Client: My target is a lyase from Nitrosopumilaceae. The site mixes greasy and aromatic side chains with amides and charges, across strands and loops. How does a nanobody cover the nonpolar parts while satisfying the polar groups among them?

The target: MNGFLFLISLLVLSTGIAYAQPLDQIHSQITSNDDISAVIQLDWNYDELVKKYEIGCVSCIPNTSYFSTETSFNLKNVTAFPNSSYAMLYIIAYDSNDEIIDAKQILVDIKS

The starting nanobody: EVQLVESGGGLVQAGGSLRLSCVASGIIFSLYFMAWYRQPPGNERDWVATIFGGETYYADSVKGRFTVSRDNAKNTLYLQMNSLEPEDTATYYCWDNRYNIWGQGTLVTVSS

Modelled complex:
Amino acid sequence: MNGFLFLISLLVLSTGIAYAQPLDQIHSQITSNDDISAVIQLDWNYDELVKKYEIGCVSCIPNTSYFSTETSFNLKNVTAFPNSSYAMLYIIAYDSNDEIIDAKQILVDIKS
Amino acid sequence: EVQLVESGGGLVQAGGSLRLSCVASGIIFSLYFMAWYRQPPGNERDWVATIFGGETYYADSVKGRFTVSRDNAKNTLYLQMNSLEPEDTATYYCWDNRYNIWGQGTLVTVSS
Repeated sequence: MNGFLFLISLLVLSTGIAYAQPLDQIHSQITSNDDISAVIQLDWNYDELVKKYEIGCVSCIPNTSYFSTETSFNLKNVTAFPNSSYAMLYIIAYDSNDEIIDAKQILVDIKS
Repeated sequence: EVQLVESGGGLVQAGGSLRLSCVASGIIFSLYFMAWYRQPPGNERDWVATIFGGETYYADSVKGRFTVSRDNAKNTLYLQMNSLEPEDTATYYCWDNRYNIWGQGTLVTVSS
């Protein structure tokens, strides 16, 4: 039996490579604030695995959410939790199978 | 039909502990936002804690004393309340962001 195939010269590799998650870096900026509600600009990084994002406001009444394919969103009429200066926003990233691959909360002080 | 049912409230002495449960039916209990709120007698409903995926956030007044957790297999959200104070007296509600629904509430009374 002639074994002339040499395939075992390649045992590379390091492990411990952590994948960056789609929503690891979210920037938030208050662009308008009138002591009742705020407008918040959200920006994050592109990730080729993400099909769409869901953006919403947990603290708002009523709670609303939006879908977008962009990596930025201008969220209007943001209100804080009752008896609080903090608003809570969220972003959910969905893949091409509509499965959640990342999700982050963003706590923003809208009263300074 | 989606329903949330809170339980575990009752009368407890200051310094004591209680564990509240919120059982969800009719929803897929996954990475969506769930929260605990409370309404002190004669006051507005205040935010207590939020859980989303593996992330938890707490109002300053309960941080270090209360712990929110979730058992997805049982569709149950928990609130462990330790070192209870009379100011924690309230009706406690669980809330689900995706369906924007509330439970009926469970009364917690903390006596001095």

Consultant: The structures and binding effects I describe are all predictions, not measurements. Numbering runs sequentially along each chain, without an antibody scheme, and residues are the binder's unless I assign them to the target. At the start, CDR1 rests against target Val58, Tyr90 and Ile100, CDR2 follows the strand around target Gln105, CDR3 reaches target Asn63, and the framework meets target Phe81 and Asn83.

Client: What consequence do Phe29→Lys, Ser30→Arg and Phe52→Leu together have for binding?

Consultant: Predicted binding becomes weaker. Phe29 and Ser30 have no consistent partner, whereas Phe52 lies against target Ile92, Ala103, Lys104 and Gln105. The variant cannot be placed reliably, and the three effects are mixed together.

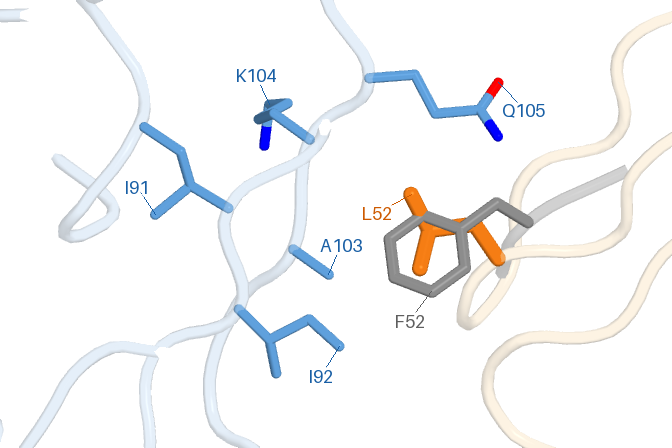
Phe52→Leu near target Ile92, Ala103, Lys104 and Gln105, with the old side chain gray, the new one orange and target residues blue. The close-ups each come from a single predicted structure, whose polar contacts are dashed; a bond that most other predictions lack is treated as absent in the text.

Client: Phe52→Leu alone: good idea or bad?

Consultant: Bad here; computed binding drops, again without a dependable pose. In these surroundings, the CDR2 ring may be needed to steady the binder on the strands. The starting sequence remains the working design.

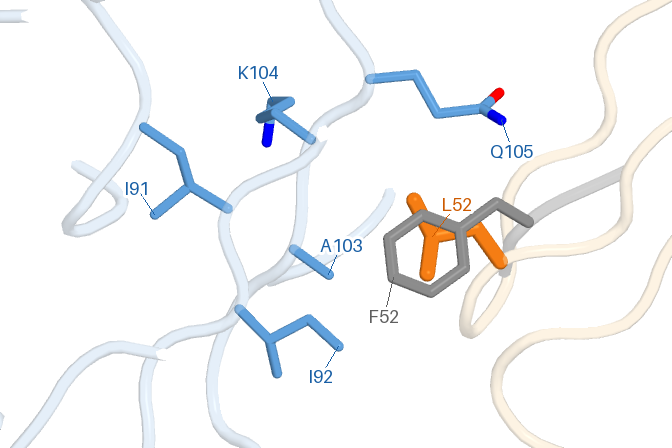
Phe52→Leu beside target Ile92, Ala103, Lys104 and Gln105.

Client: Would a variant with Ser30→Arg, Tyr57→Lys and Asn100→Lys bind more weakly or more strongly?

Consultant: Much more strongly, by prediction, and it becomes the working design. In CDR2, Lys57 keeps the tyrosine's contacts with target Met88 and Gln105 and adds target Leu107; lysine's long carbon chain can pack despite its charged tip. In CDR3, Lys100 lies against and hydrogen-bonds to target Asn63, which Asn100 only grazes. Arg30 in CDR1 just brushes target Glu99.

Framework Trp47 also gains target Met88 and Leu107, while Phe33 and Trp95 give up some packing. No single edit can take the credit.

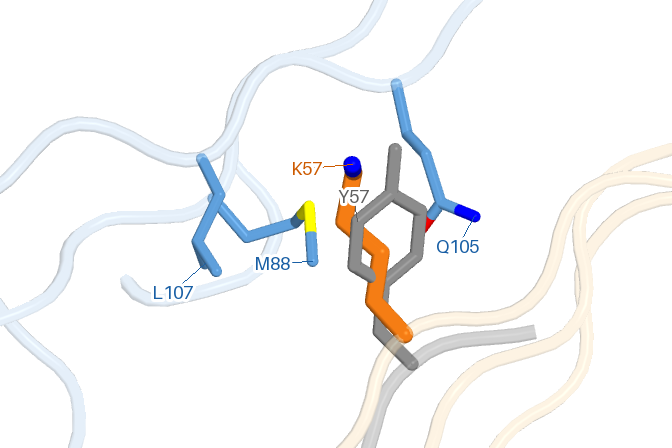
Tyr57→Lys with target Met88, Gln105 and Leu107.

Client: Could Phe33→Tyr give a tighter hold?

Consultant: No, the modelled hold is far looser. This CDR1 ring still meets target Val58 and Tyr90 and gains a hydrogen bond to target Gln105, but Trp47 loses target Leu107. The bond may not repay the cost of stripping water from the hydroxyl and making room for it.

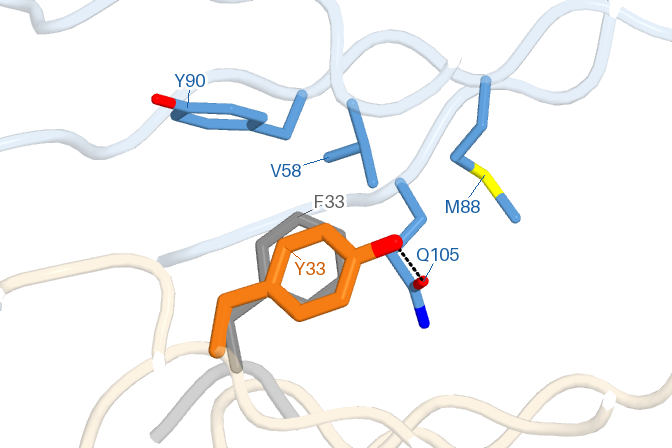
Phe33→Tyr among target Val58, Met88, Tyr90 and Gln105.

Client: How does Arg98→Gln look?

Consultant: Poor; predicted binding deteriorates. Arg98 in CDR3 skims target Tyr94, while glutamine finds no lasting contact. Arginine's reach or charge may matter more than that light touch suggests.

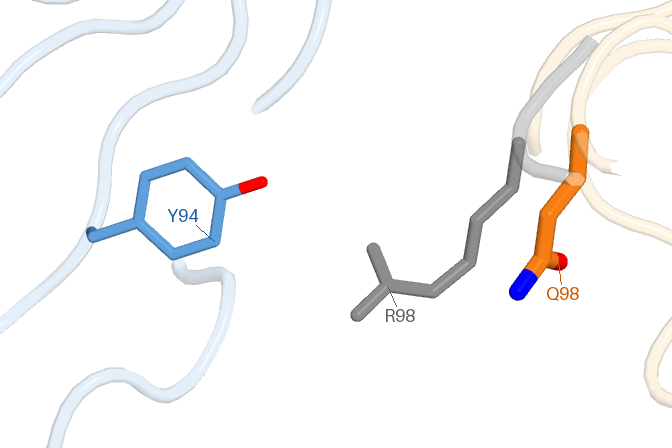
Arg98→Gln near target Tyr94.

Client: Can you tell me whether Asn97→Trp improves or worsens binding?

Consultant: It worsens it in the model. Asn97 in CDR3 hydrogen-bonds to target Asn63 and Tyr90. Tryptophan trades those bonds for packing against both and target Val58. Meanwhile Phe33 shifts off target Val58 and Tyr90, and Tyr32 leaves target Ile100, suggesting that the large ring displaces its neighbours.

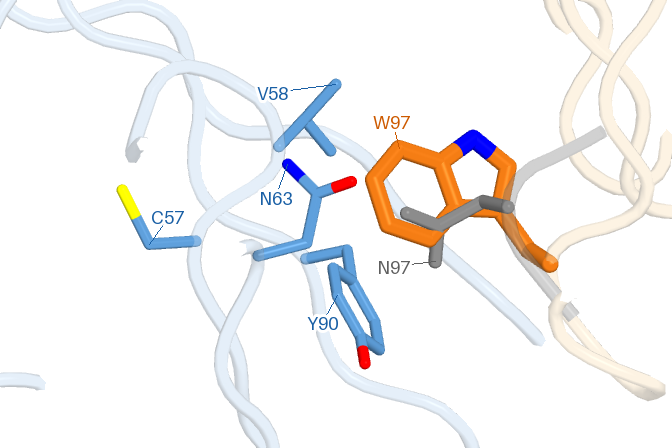
Asn97→Trp with target Val58, Asn63 and Tyr90.

Client: What does Arg98→Asn do to binding?

Consultant: Binding is expected to weaken. The faint contact with target Tyr94 disappears, although Phe33 picks up target Gln105. Both neutral amides fall short of arginine, which fits a role for length or charge without separating the two.

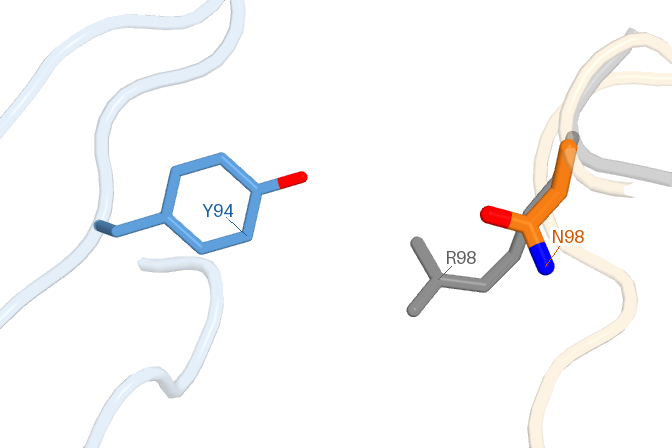
Arg98→Asn near target Tyr94.

Client: Are Arg30→Leu, Thr50→Met and Phe52→Glu a good combination or a bad one?

Consultant: Bad; predicted affinity falls sharply. Arg30 has little contact to lose, but in CDR2, Thr50 hydrogen-bonds to target Gln105 and Phe52 covers a patch including target Tyr90, Ile92 and Ala103. Burying a carboxylate there is plausibly costly, though with three edits and no trustworthy pose, the cause stays open.

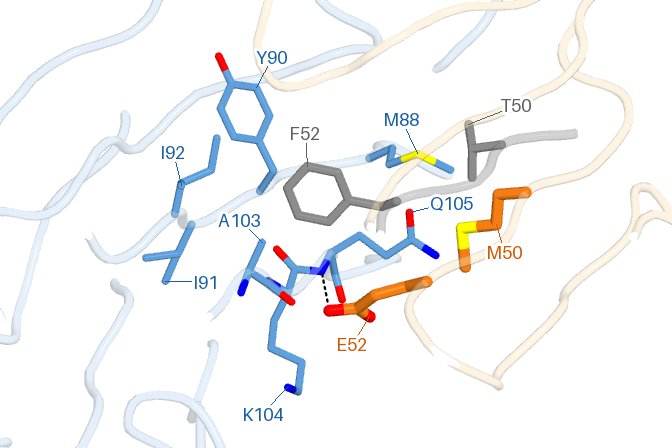
Phe52→Glu and Thr50→Met near target Met88, Tyr90, Ile92, Ala103 and Gln105.

Client: Would Phe33→Pro be weaker or stronger than the working design?

Consultant: Far weaker, according to the prediction. Proline still touches target Val58 and Tyr90, and Leu31 and Tyr32 gain contacts. However, Trp47 loses target Met88, and Thr50 loses its bond to target Gln105. Proline's constrained backbone may alter how the neighbouring strands sit.

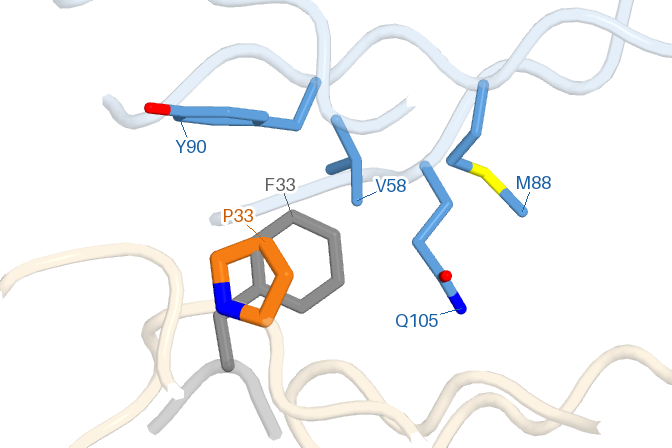
Phe33→Pro among target Val58, Met88, Tyr90 and Gln105.

Client: Might Phe33→Val tighten the grip?

Consultant: No, the computed grip is much looser, and no clear binding arrangement emerges. Valine is short and branches next to the backbone, so it may fail to fill the ring's place against target Val58 and Tyr90.

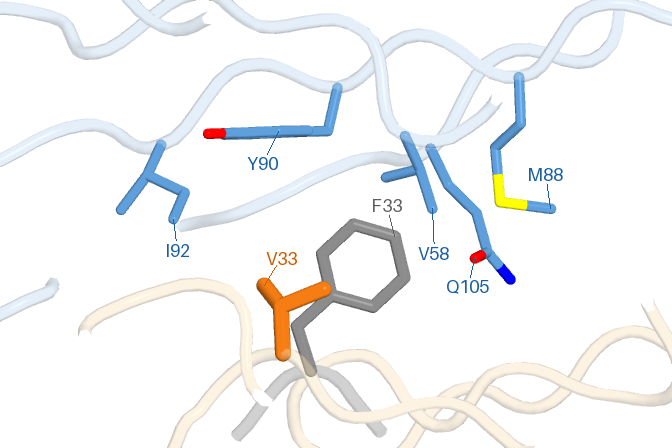
Phe33→Val with target Val58, Met88, Tyr90, Ile92 and Gln105.

Client: How does Phe33→Leu look for binding?

Consultant: Promising: predicted binding improves, and Leu33 joins the working design. It retains target Val58 and Tyr90 and adds packing against target Gln105. My inference is that this spot suits a nonpolar side chain that reaches farther than valine or proline but takes less room than an aromatic ring.

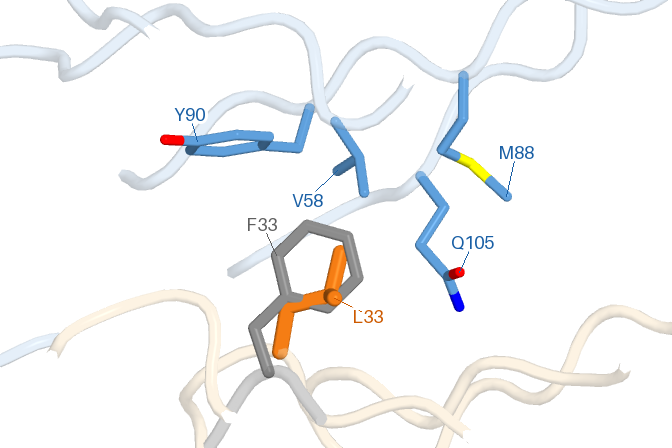
Phe33→Leu among target Val58, Met88, Tyr90 and Gln105.

Client: Do Tyr32→Lys, Lys57→Met and Trp95→Tyr together improve or worsen things?

Consultant: They greatly worsen modelled binding. Tyr32 in CDR1 rests on target Ile92 and Ile100, and lysine holds neither. Met57 preserves the contacts with target Met88 and Gln105. In CDR3, Trp95 grazes target Val58 and Asn63, and Tyr95 only the latter. Position 32 shows the clearest loss, but this variant doesn't isolate it.

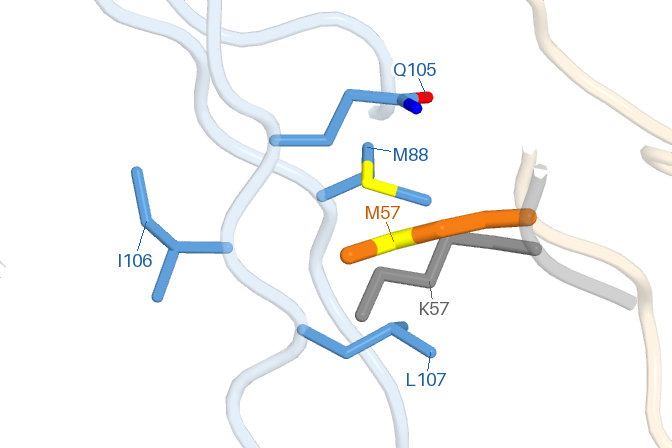
Lys57→Met beside target Met88, Gln105 and Leu107.

Client: What follows from Lys57→Val?

Consultant: Weaker predicted binding. Valine keeps target Met88 but exchanges target Gln105 for Leu107. Trp47 also comes away from target Met88 and Leu107, and Glu55 loses its hydrogen bond to the backbone of target Gln105. A short, branched side chain seems to support these neighbours less well.

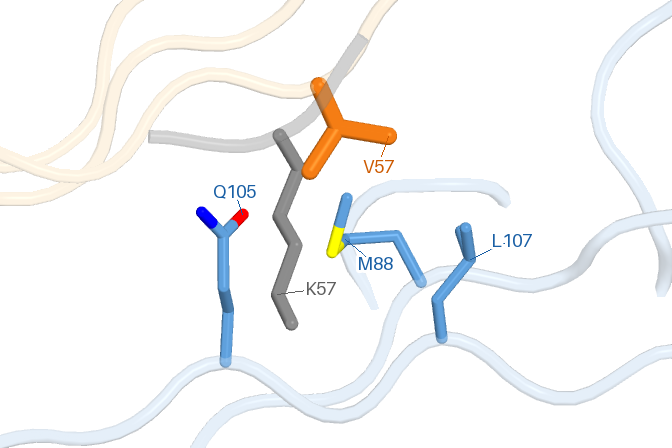
Lys57→Val beside target Met88, Gln105 and Leu107.

Client: And Tyr32→Val, good move or bad?

Consultant: A bad move; expected affinity drops. Valine scarcely reaches target Ile92 and Ile100, both of which tyrosine covers. Arg30 settles against target Ile100, but framework Glu44 loses target Pro82. Being nonpolar is apparently not enough here without the ring's size.

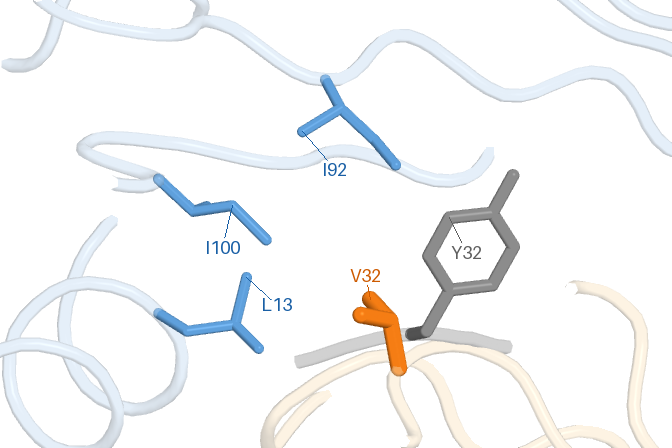
Tyr32→Val near target Ile92 and Ile100, with the old binder laid onto the new pose.

Client: Would Tyr32→Arg bind more weakly or more strongly?

Consultant: Much more weakly, the model suggests. Arginine has length, yet keeps no stable contact with the target's isoleucines or anything else. Together with the valine result, that points to a need for a broad, uncharged surface.

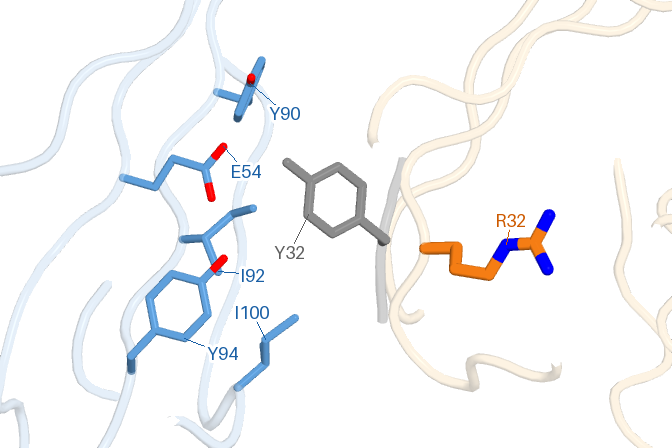
Tyr32→Arg with target Glu54, Ile92, Tyr94 and Ile100.

Client: Could Leu31→Phe strengthen the hold?

Consultant: No, the predicted hold stays similar, and the working design keeps Leu31. This CDR1 leucine touches target Ile100, while phenylalanine has no regular partner, so that contact probably contributes little.

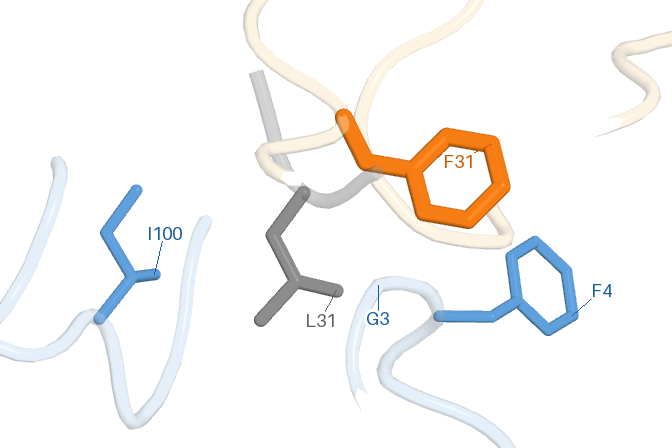
Leu31→Phe near target Gly3, Phe4 and Ile100.

Client: How does Phe52→Leu look on the present working design?

Consultant: Favorable: computed binding improves, and the edit is carried forward. Leucine gives up target Tyr90 but keeps target Ile92, Ala103, Lys104 and Gln105, and Glu55 now lies against target Lys104.

The same edit hurts the starting sequence, which differs at positions 30, 33, 57 and 100. Perhaps those edits secure the binder enough for a smaller side chain to fit well, though the contacts don't show which matters.

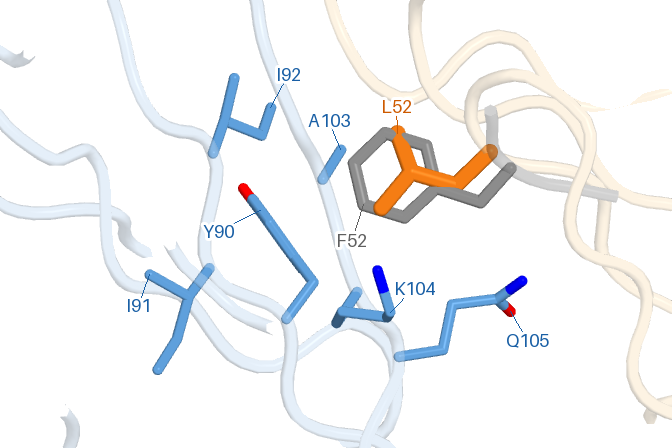
Phe52→Leu with target Tyr90, Ile92, Ala103, Lys104 and Gln105.

Client: Does Glu55→Leu help or harm binding?

Consultant: It harms predicted binding severely. The main chain of this CDR2 residue still bonds to target Gln105, but leucine's side chain cannot replace glutamate's hydrogen bond to that residue's backbone. Contact with target Lys104 goes too, possibly along with a charge attraction, and Asn97 loses its bond to target Asn63.

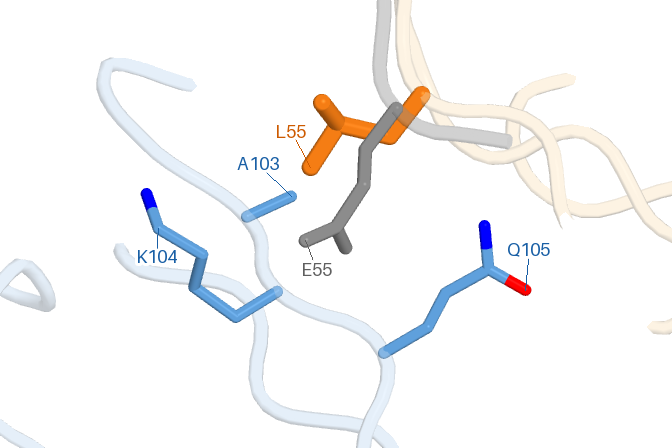
Glu55→Leu beside target Ala103, Lys104 and Gln105.

Client: What effect does Asn97→Leu have?

Consultant: Modelled binding becomes far weaker. Leucine is similar in shape and still touches target Asn63 and Tyr90, but hydrogen-bonds to neither. Since tryptophan also loses those bonds and fares worse than asparagine, polar pairing is probably this position's job.

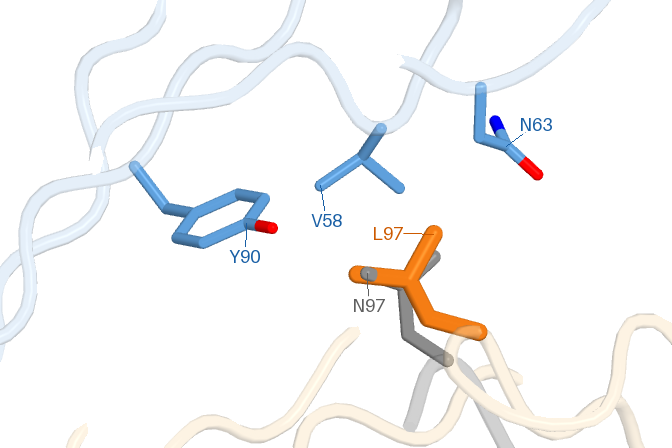
Asn97→Leu with target Val58, Asn63 and Tyr90.

Client: Which design comes out best overall?

Consultant: The one carrying Ser30→Arg, Phe33→Leu, Phe52→Leu, Tyr57→Lys and Asn100→Lys. It is predicted to bind far better than the start, with a confidently modelled interface.

Its sequence: EVQLVESGGGLVQAGGSLRLSCVASGIIFRLYLMAWYRQPPGNERDWVATILGGETKYADSVKGRFTVSRDNAKNTLYLQMNSLEPEDTATYYCWDNRYKIWGQGTLVTVSS

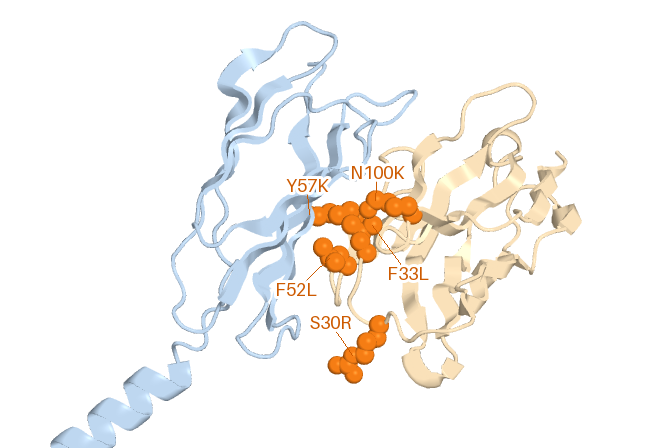
The whole final complex, with the target pale blue, the binder pale orange and side chains that differ from the start as orange spheres.

Client: So what does this target want from a binder?

Consultant: The predictions favor closely fitted nonpolar contacts bordered by specific hydrogen bonds. Leucine suits position 33, against target Val58 and Tyr90. It also suits position 52, against target Ile92 and Ala103, once the other retained edits are present. Position 32 favors tyrosine, which in the final design covers target Ile92 and bonds to target Glu54. Trp47 and the long chain of Lys57 share target Met88, while Tyr37 and Trp47 meet target Phe81.

On the polar side, the predictions favor Asn97 pairing with target Asn63 and Tyr90, Glu55 bonding to the backbone of target Gln105, and arginine over an amide at 98. Asp46, Thr50 and Lys100 meet target Asn83, Gln105 and Asn63 respectively, though no variant isolates their worth.

They argue against tyrosine, proline or valine at 33, valine at 57, a small or positively charged residue at 32, and greasy replacements at 55 or 97. An added contact is a poor guide by itself, because the neighbouring residues may lose theirs.